Biochemist: The target is a DUF4365 domain-containing protein from Lachnospiraceae.

Target sequence: MAKTEETLIIEDVLYQNLFGSNPCLAREYGTKEVTVTLLKEKKVKEIVDFLSYNAKKDEFRCYEIKVSMADFKSKAAKTWIGNYNYLVIPRELYLKQSLYEWKEQIPYYVGIIVVNVERRSKWVAKRPAPMEVSAGMKFMLRQSLIRTLFYQNDKLKKNSAAKIEQICQETEK

Starting minibinder: GEEATARKAAEVYREHERREYPGGINPFTNRPISDDDDAWTASELADALDYLEVLIILGKVPPVQ

Here is the predicted structure of the unmutated complex.
């Protein structure tokens, strides 16, 4: 199983709250599963679980979704490379330890968003501290976001083309 | 009951927002947090209700009657 139902709902909560009502007015653009290429000792690919970009401020927000303590404590990369960075966790996970314990286990600049999957609600348990992002990193993040958005849109267009063909065949019956 | 719970949720969540969102701007919507015209959406009420429930579970607020 690639993703839990819980993860899919949390992704949708983020999407609807960031883009669902007035995305063009807010000048906020983003999506899930953005692959970024980082230059460390060597070129490394990492996935930002959810990345958003504010075009008015030229700022990036990175969101890392964790749905269990095992997931949170794993060695999997936590890609908090934006101007604002968040840990996003379901309410049941948040309640497994105190806010003090959460703060000790994440970088000081990382905020916390708590999501109730049943209620489809979210609230900020800890505010992120703003981080500077170099011009080079911003260029890479924009490129990665554009590429990911295009890939996802192309996938939707291919799915729609297949559905239109099916509808046309059923209509000709 | 339901009205008293919503009123308490609004009270505690507005205080939380003032504490965590200085300047009165919701970081998700980038819009002012409104106190005066009761313009909360169903989504904003759901946020406040969940926050209140968490406070009650943690023993920071007594259950609403």
């Amino acid at each position: 199983m690639a993703k839990t139902e819980e993860t899919l709902i949390i992704e949708d909560v983020l999407y609807q709250n960031l883009f669902g009502s007035n995305p063009c007015l807010a000048r906020e653009y983003g999506t899930k599963e953005v692959t970024v290429t980082l230059l460390k000792e060597k070129k490394v690919k990492e996935i930002v679980d959810f990345l958003s970009y504010n075009a008015k401020k030229d700022e990036f927000r990175c969101y890392e979704i964790k749905v269990s303590m095992a997931d949170f404590k794993s060695k999997a990369a936590k890609t908090w490379i934006g101007n604002y960075n968040y840990l996003v966790i379901p309410r049941e996970l948040y309640l497994k330890q105190s806010l003090y314990e959460w703060k000790e286990q994440i970088p000081y600049y990382v905020g916390i968003i708590v999501v109730n999957v049943e209620r489809r609600s979210k609230w900020v348990a800890k505010r992120p501290a703003p981080m500077e992002v170099s011009a080079g990193m911003k260029f890479m993040l924009r490129q990665s976001l554009i590429r990911t958005l295009f890939y996802q849109n192309d996938k939707l267009k291919k799915n729609s083309a297949a559905k239109i063909e099916q509808i046309c065949q059923e209509t000709e019956k | 009951g339901e009205e008293a719970t919503a009123r308490k949720a609004a009270e505690v969540y507005r205080e939380h927002e003032r504490r965590e969102y200085p300047g009165g701007i919701n970081p998700f919507t980038n819009r002012p947090i409104s106190d005066d015209d009761d313009a909360w959406t169903a989504s904003e009420l759901a946020d406040a209700l969940d926050y209140l429930e968490v406070l009650i579970i943690l023993g920071k607020v007594p259950p609403v009657q």

All structures and binding effects here are computed estimates, still to be confirmed by experiment.

The first round changes the binder by E20Y, S43H and L58F. What happens?

Structural biologist: It ranks lower. F58, on helix 2, adds target Y94 to its contact with L95, but Y20 only grazes the target and H43 makes no lasting contact. Binder P27 loses its backbone hydrogen bond to target R61. We keep the starting sequence as the parent.

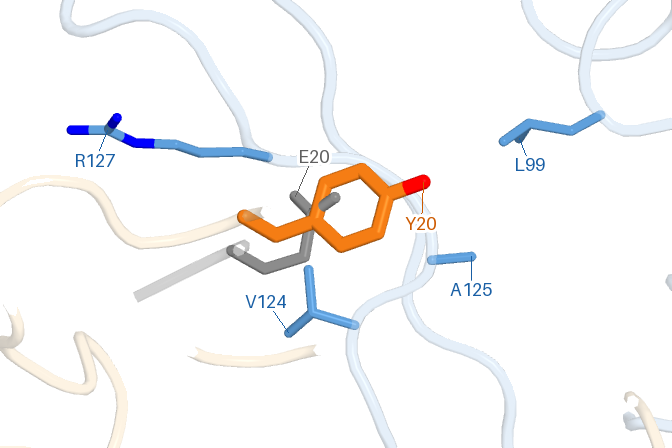
E20Y near target V124, A125 and R127, with the old side chain gray, the new one orange and target residues blue. The close-ups each come from a single predicted structure, whose polar contacts are dashed; only those that persist from model to model count as bonds in the text.

Biochemist: What about F28I, A46L and Y51H?

Structural biologist: The modelled interaction gets much weaker. In the binder's loop, I28 still touches target I113, K122 and V124, though it may fill the space less well than a ring. H51 stays against target W123, but L46 hardly reaches R119, and binder Y13 and H16 lose their contacts.

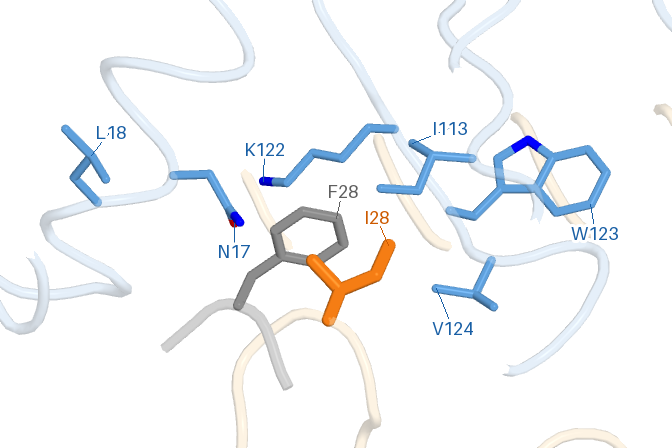
F28I among target L18, I113, K122 and V124.

Biochemist: And Y21G, A46G and D47E?

Structural biologist: The predicted effect is negative. The glycines give up the contacts of binder Y21 with target V124 and of A46 with R119. The longer E47, on helix 2, keeps the salt bridge to target K122 but loses the hydrogen bond to its backbone.

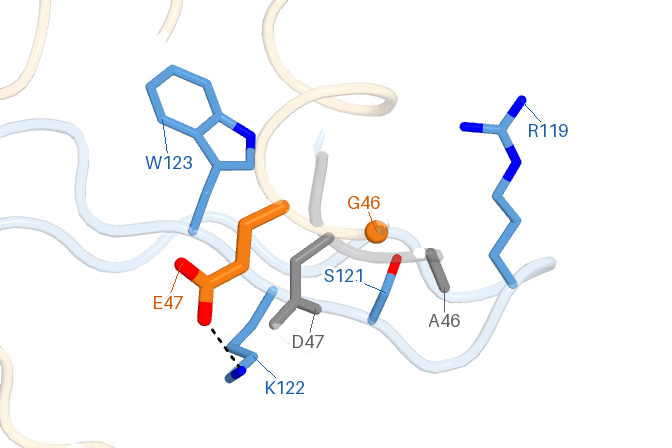
D47E and A46G beside target R119, K122 and W123.

Biochemist: How do D50G, Y51F and I57L fare, all on helix 2?

Structural biologist: They rank far lower, with no reliable placement of the binder. In the parent sequence, D50 forms a salt bridge with target R91 and hydrogen bonds with N116 and W123. Glycine can offer none of that and may loosen the helix.

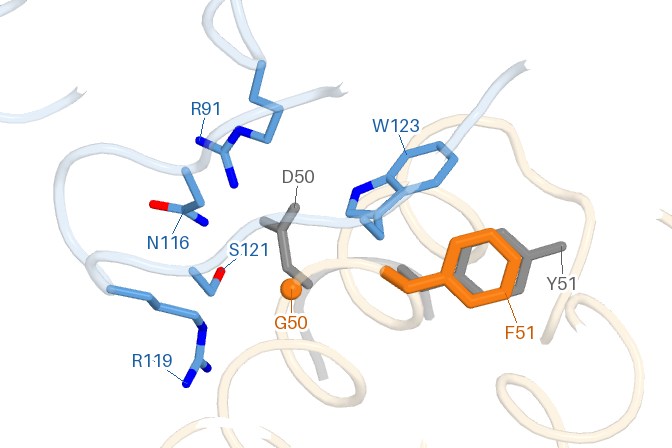
D50G and Y51F near target R91, N116 and W123.

Biochemist: Next come Y21M, D47E and L58F.

Structural biologist: That set is predicted to be harmful. M21 lets go of target V124, and E47 again misses the K122 backbone, perhaps because it is too long. F58's added contact with target Y94 evidently doesn't compensate.

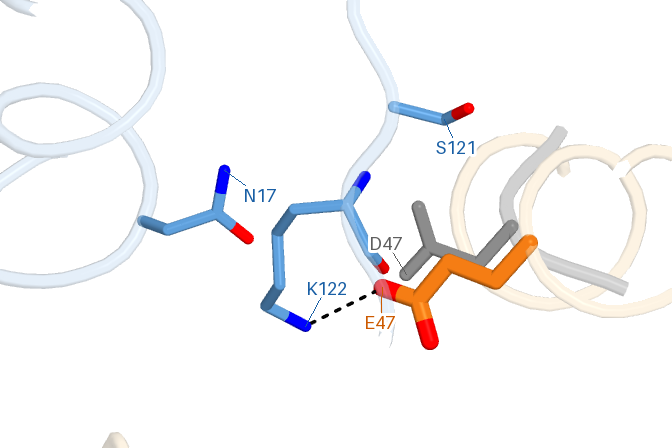
D47E beside target N17, S121 and K122.

Biochemist: What do R19E, P22E and N30H do?

Structural biologist: The design ranks higher and becomes the parent sequence. In the loop, N30 only brushed target K57, whereas H30 hydrogen bonds to target E28 and R61, plausibly because histidine can both donate and accept. Position 22 shifts from target R127 to P130, and 19 stays marginal. No change can be credited alone.

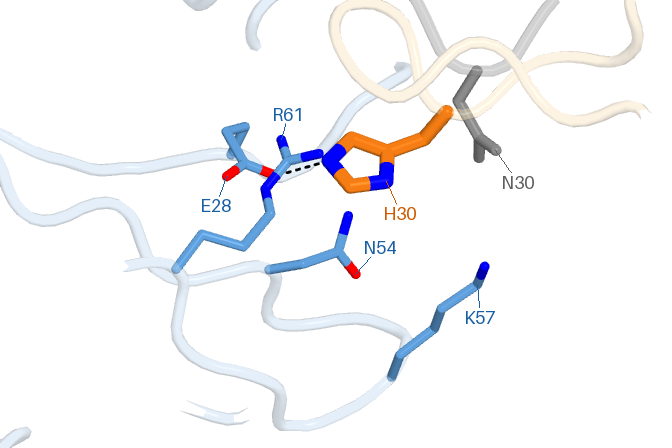
N30H among target E28, N54, K57 and R61.

Biochemist: From there, E20N, H30D and Y51H?

Structural biologist: Together they are predicted to be harmless, without improving on the parent sequence. D30 loses the histidine's bonds, and N20 rests against target R127 instead of bonding to its backbone. New backbone bonds from binder G24 and I25 to target R61 and Y86 may compensate. H51 still meets target W123.

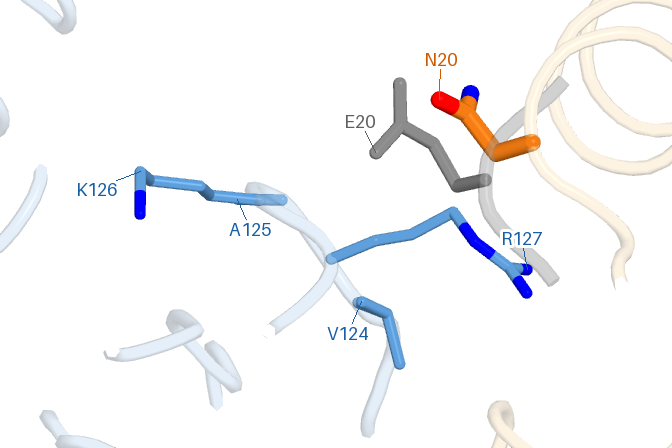
E20N beside target V124 and R127.

Biochemist: How about E19K, R31Y and D47R?

Structural biologist: The predicted effect is strongly negative. K19 and Y31 make no stable contact. R47 still bonds to the backbone of target K122, but the salt bridge is gone, and a positive charge beside that lysine is a likely cost.

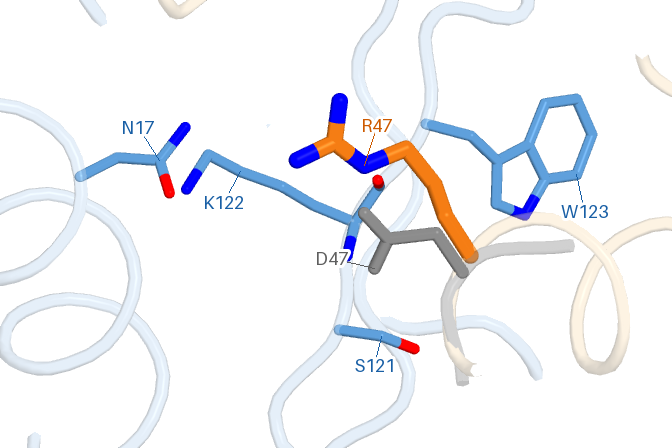
D47R near target S121, K122 and W123.

Biochemist: And Y13I, E20D and F28Y?

Structural biologist: These rank much lower, and the binder shifts position. On helix 1, I13 loses target W123 and D20 loses R127. F28 sat among target N17, L18, I113 and K122, but Y28 leaves that site, which may not accommodate a hydroxyl.

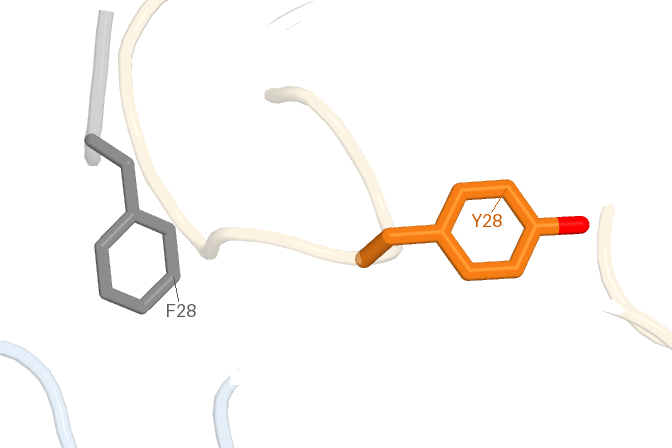
F28Y, with the old binder laid onto the new pose.

Biochemist: What follows from E20N, H30S and P32E?

Structural biologist: The ranking is about level, so the parent sequence stays. N20 and S30 lose their predecessors' hydrogen bonds, and E32 doesn't engage. Binder backbone bonds appear to target R61, Y84 and R127, again suggesting that this region can rearrange.

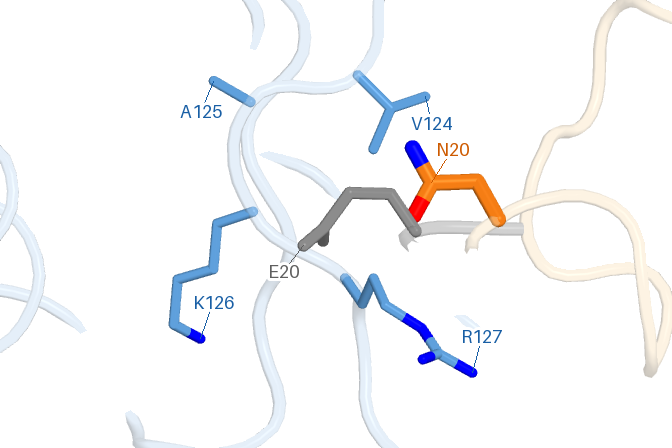
E20N near target V124, A125 and R127.

Biochemist: Now A6R, E17Q and W40F?

Structural biologist: The modelled interaction gets stronger, and these are carried forward. None of these positions holds a contact with the target, before or after. Target R119 trades a salt bridge with binder D50 for packing against A46, but the contacts don't explain the gain.

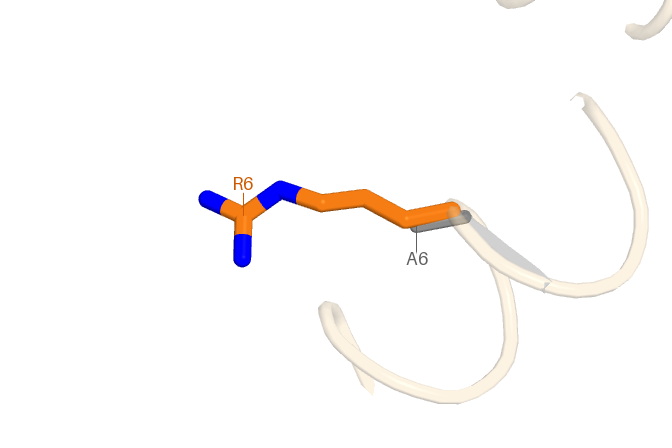
A6R, with no target residue close enough to draw.

Biochemist: What of E19N, Y51R and V54F?

Structural biologist: They are predicted to be very harmful. N19 stays marginal, and R51 still touches target W123. On helix 2, F54 adds target Y94 and L95 to valine's R91 and W123, yet binder D50 stops packing against W123. The larger ring may crowd the helix.

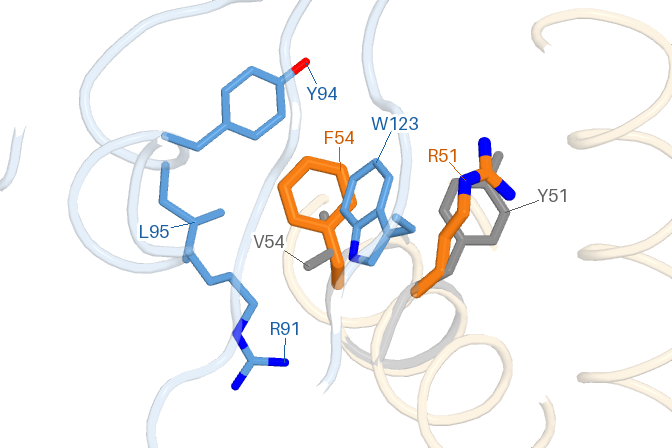
V54F and Y51R near target R91, Y94, L95 and W123.

Biochemist: Then D50Y, Y51F and I57L?

Structural biologist: The design ranks far lower and has no dependable docking position. Tyrosine is bulky and lacks D50's charge for target R91. I can't exclude a cost from L57, where isoleucine rested on target L95.

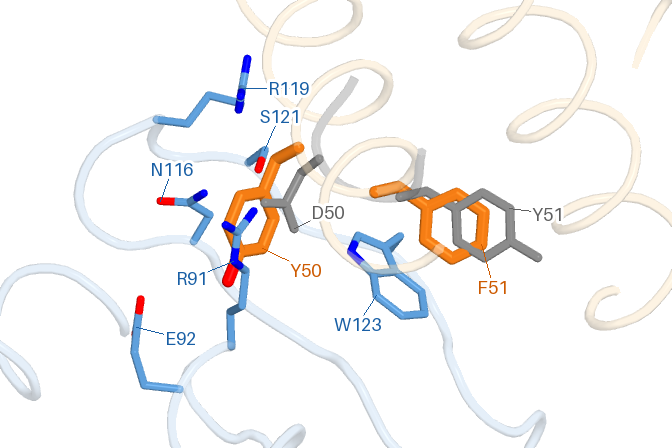
D50Y and Y51F laid onto the earlier pose, near target R91, N116 and W123.

Biochemist: What happens with Y13D, E20D and H30R?

Structural biologist: The predicted effect is sharply negative, with the binder's placement uncertain. D13 replaces a ring that lay against target W123 with a charge, D20 may be too short for R127, and R30 could repel target R61.

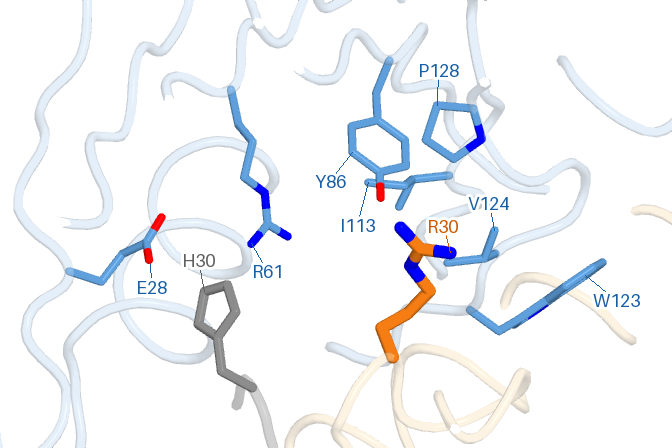
H30R laid onto the earlier pose, near target E28, R61 and Y86.

Biochemist: And A10R, R31K and Y51F?

Structural biologist: They are predicted to be helpful, giving a new parent sequence. F51 lies against target W123 as tyrosine did, so the hydroxyl seems dispensable. R10 and K31 make no persistent contact, while binder D50 gains packing on target R119. This suggests Y51F wasn't what spoiled the earlier rounds containing it.

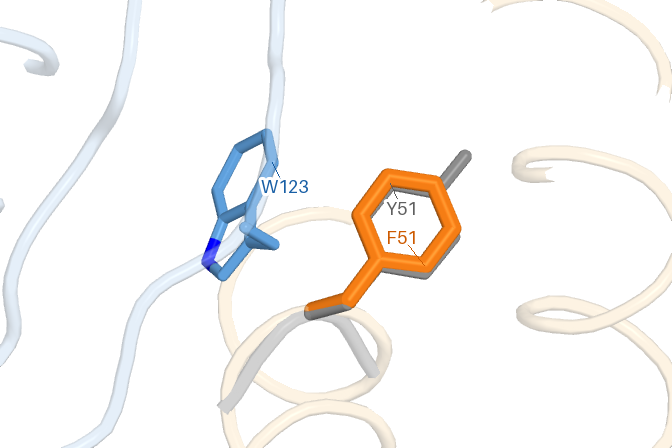
Y51F beside target W123.

Biochemist: How do E20I, H30Q and D50W compare?

Structural biologist: They rank much lower, and no trustworthy complex emerges. Isoleucine's side chain can't bond to target R127, Q30 replaces the histidine bonded to target E28, N54 and R61, and W50 puts a large ring into the polar site by R91. Binder I57 is unchanged this time, which strengthens the suspicion that D50 matters.

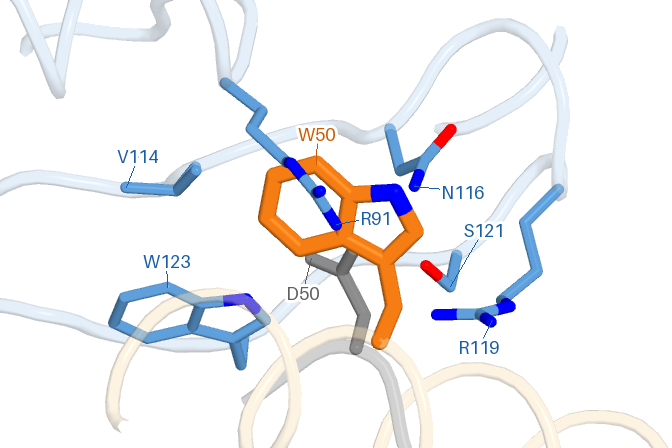
D50W laid onto the earlier pose, near target R91, N116, R119 and W123.

Biochemist: What about E20Q, F28M and E53Y?

Structural biologist: The modelled interaction becomes far weaker. Q20 keeps the bond to target R127's backbone, but M28 trades target L18 for V124, and binder H30 loses its bonds to target E28 and N54. On helix 2, Y53 forfeits the salt bridges to target R91 and R119, a patch that probably prefers an acid.

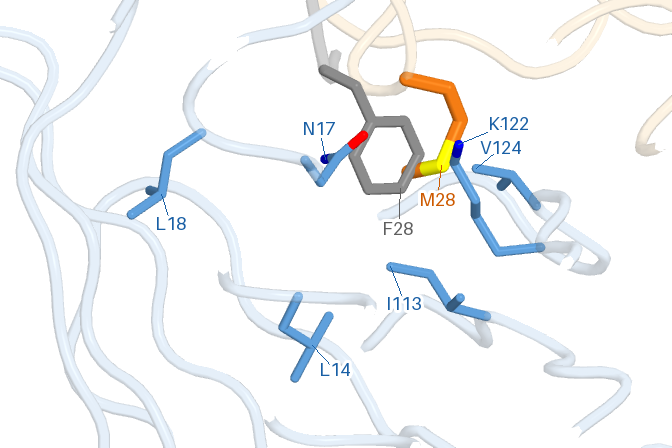
F28M among target N17, L18, I113 and K122.

Biochemist: And D47Y, D50V and I57D?

Structural biologist: The predicted effect is heavily negative, leaving no credible binding arrangement. The acids facing target K122 and R91 are removed, and D57 puts a charge where isoleucine met the nonpolar target L95.

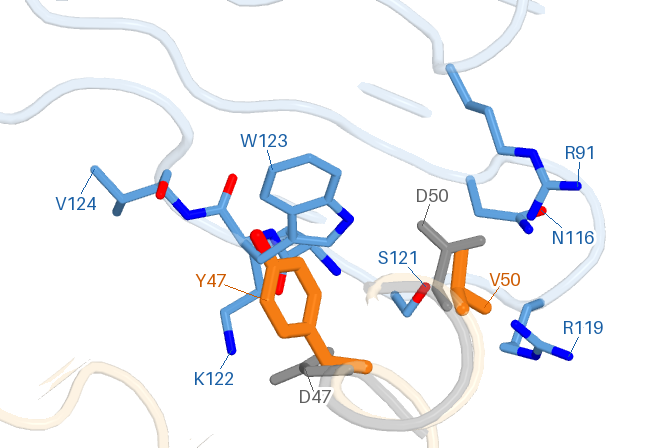
D50V and D47Y laid onto the earlier pose, near target R91, K122 and W123.

Biochemist: How do Y13F, D47Y and F51Y do?

Structural biologist: They rank far lower. F13 and Y51 both stay against target W123. Y47 hydrogen bonds to target K122 but cannot form the salt bridge, the likeliest cost. Binder H30 also loses its bonds to target N54 and R61.

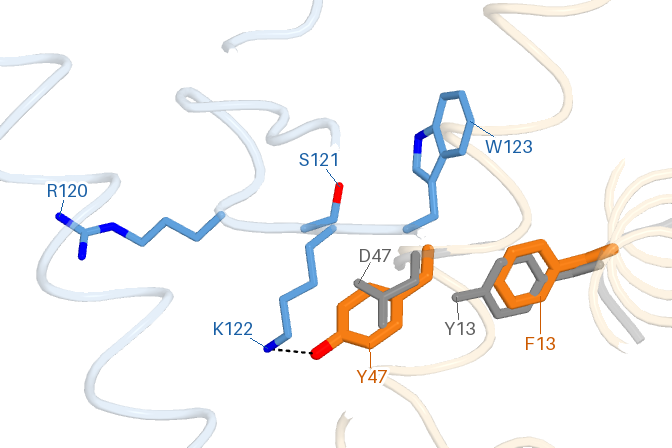
D47Y and Y13F near target S121, K122 and W123.

Biochemist: Which design is best overall?

Structural biologist: The one carrying A6R, A10R, E17Q, R19E, P22E, N30H, R31K, W40F and Y51F. It ranks far higher than the start, and its interface is predicted with confidence.

Final sequence: GEEATRRKAREVYREHQREEYEGGINPFTHKPISDDDDAFTASELADALDFLEVLIILGKVPPVQ

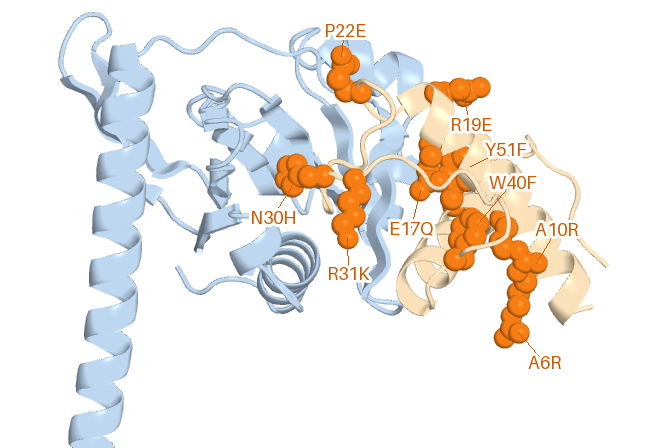
The final complex, with the target pale blue, the binder pale orange and the changed side chains as orange spheres.

Biochemist: So what does this target want from a binder?

Structural biologist: Since changes always come in groups, single-position preferences are inferences. The predictions favor acids along helix 2: D47 for target K122, D50 for R91, N116 and W123, and E53 for R91 and R119. They favor rings at binder 13 and 51 against target W123, compact A46 and V54, and nonpolar I57 and L58 against target L95.

In the loop, they favor F28 by target L18 and I113, and Y21 on V124, whose backbone bonds to binder H16. Binder H30 and E20 add hydrogen bonds, though some small polar replacements are tolerated.

The things to avoid are replacing D50 or F28, lengthening D47 or removing its charge, and adding bulk merely to touch more of the target.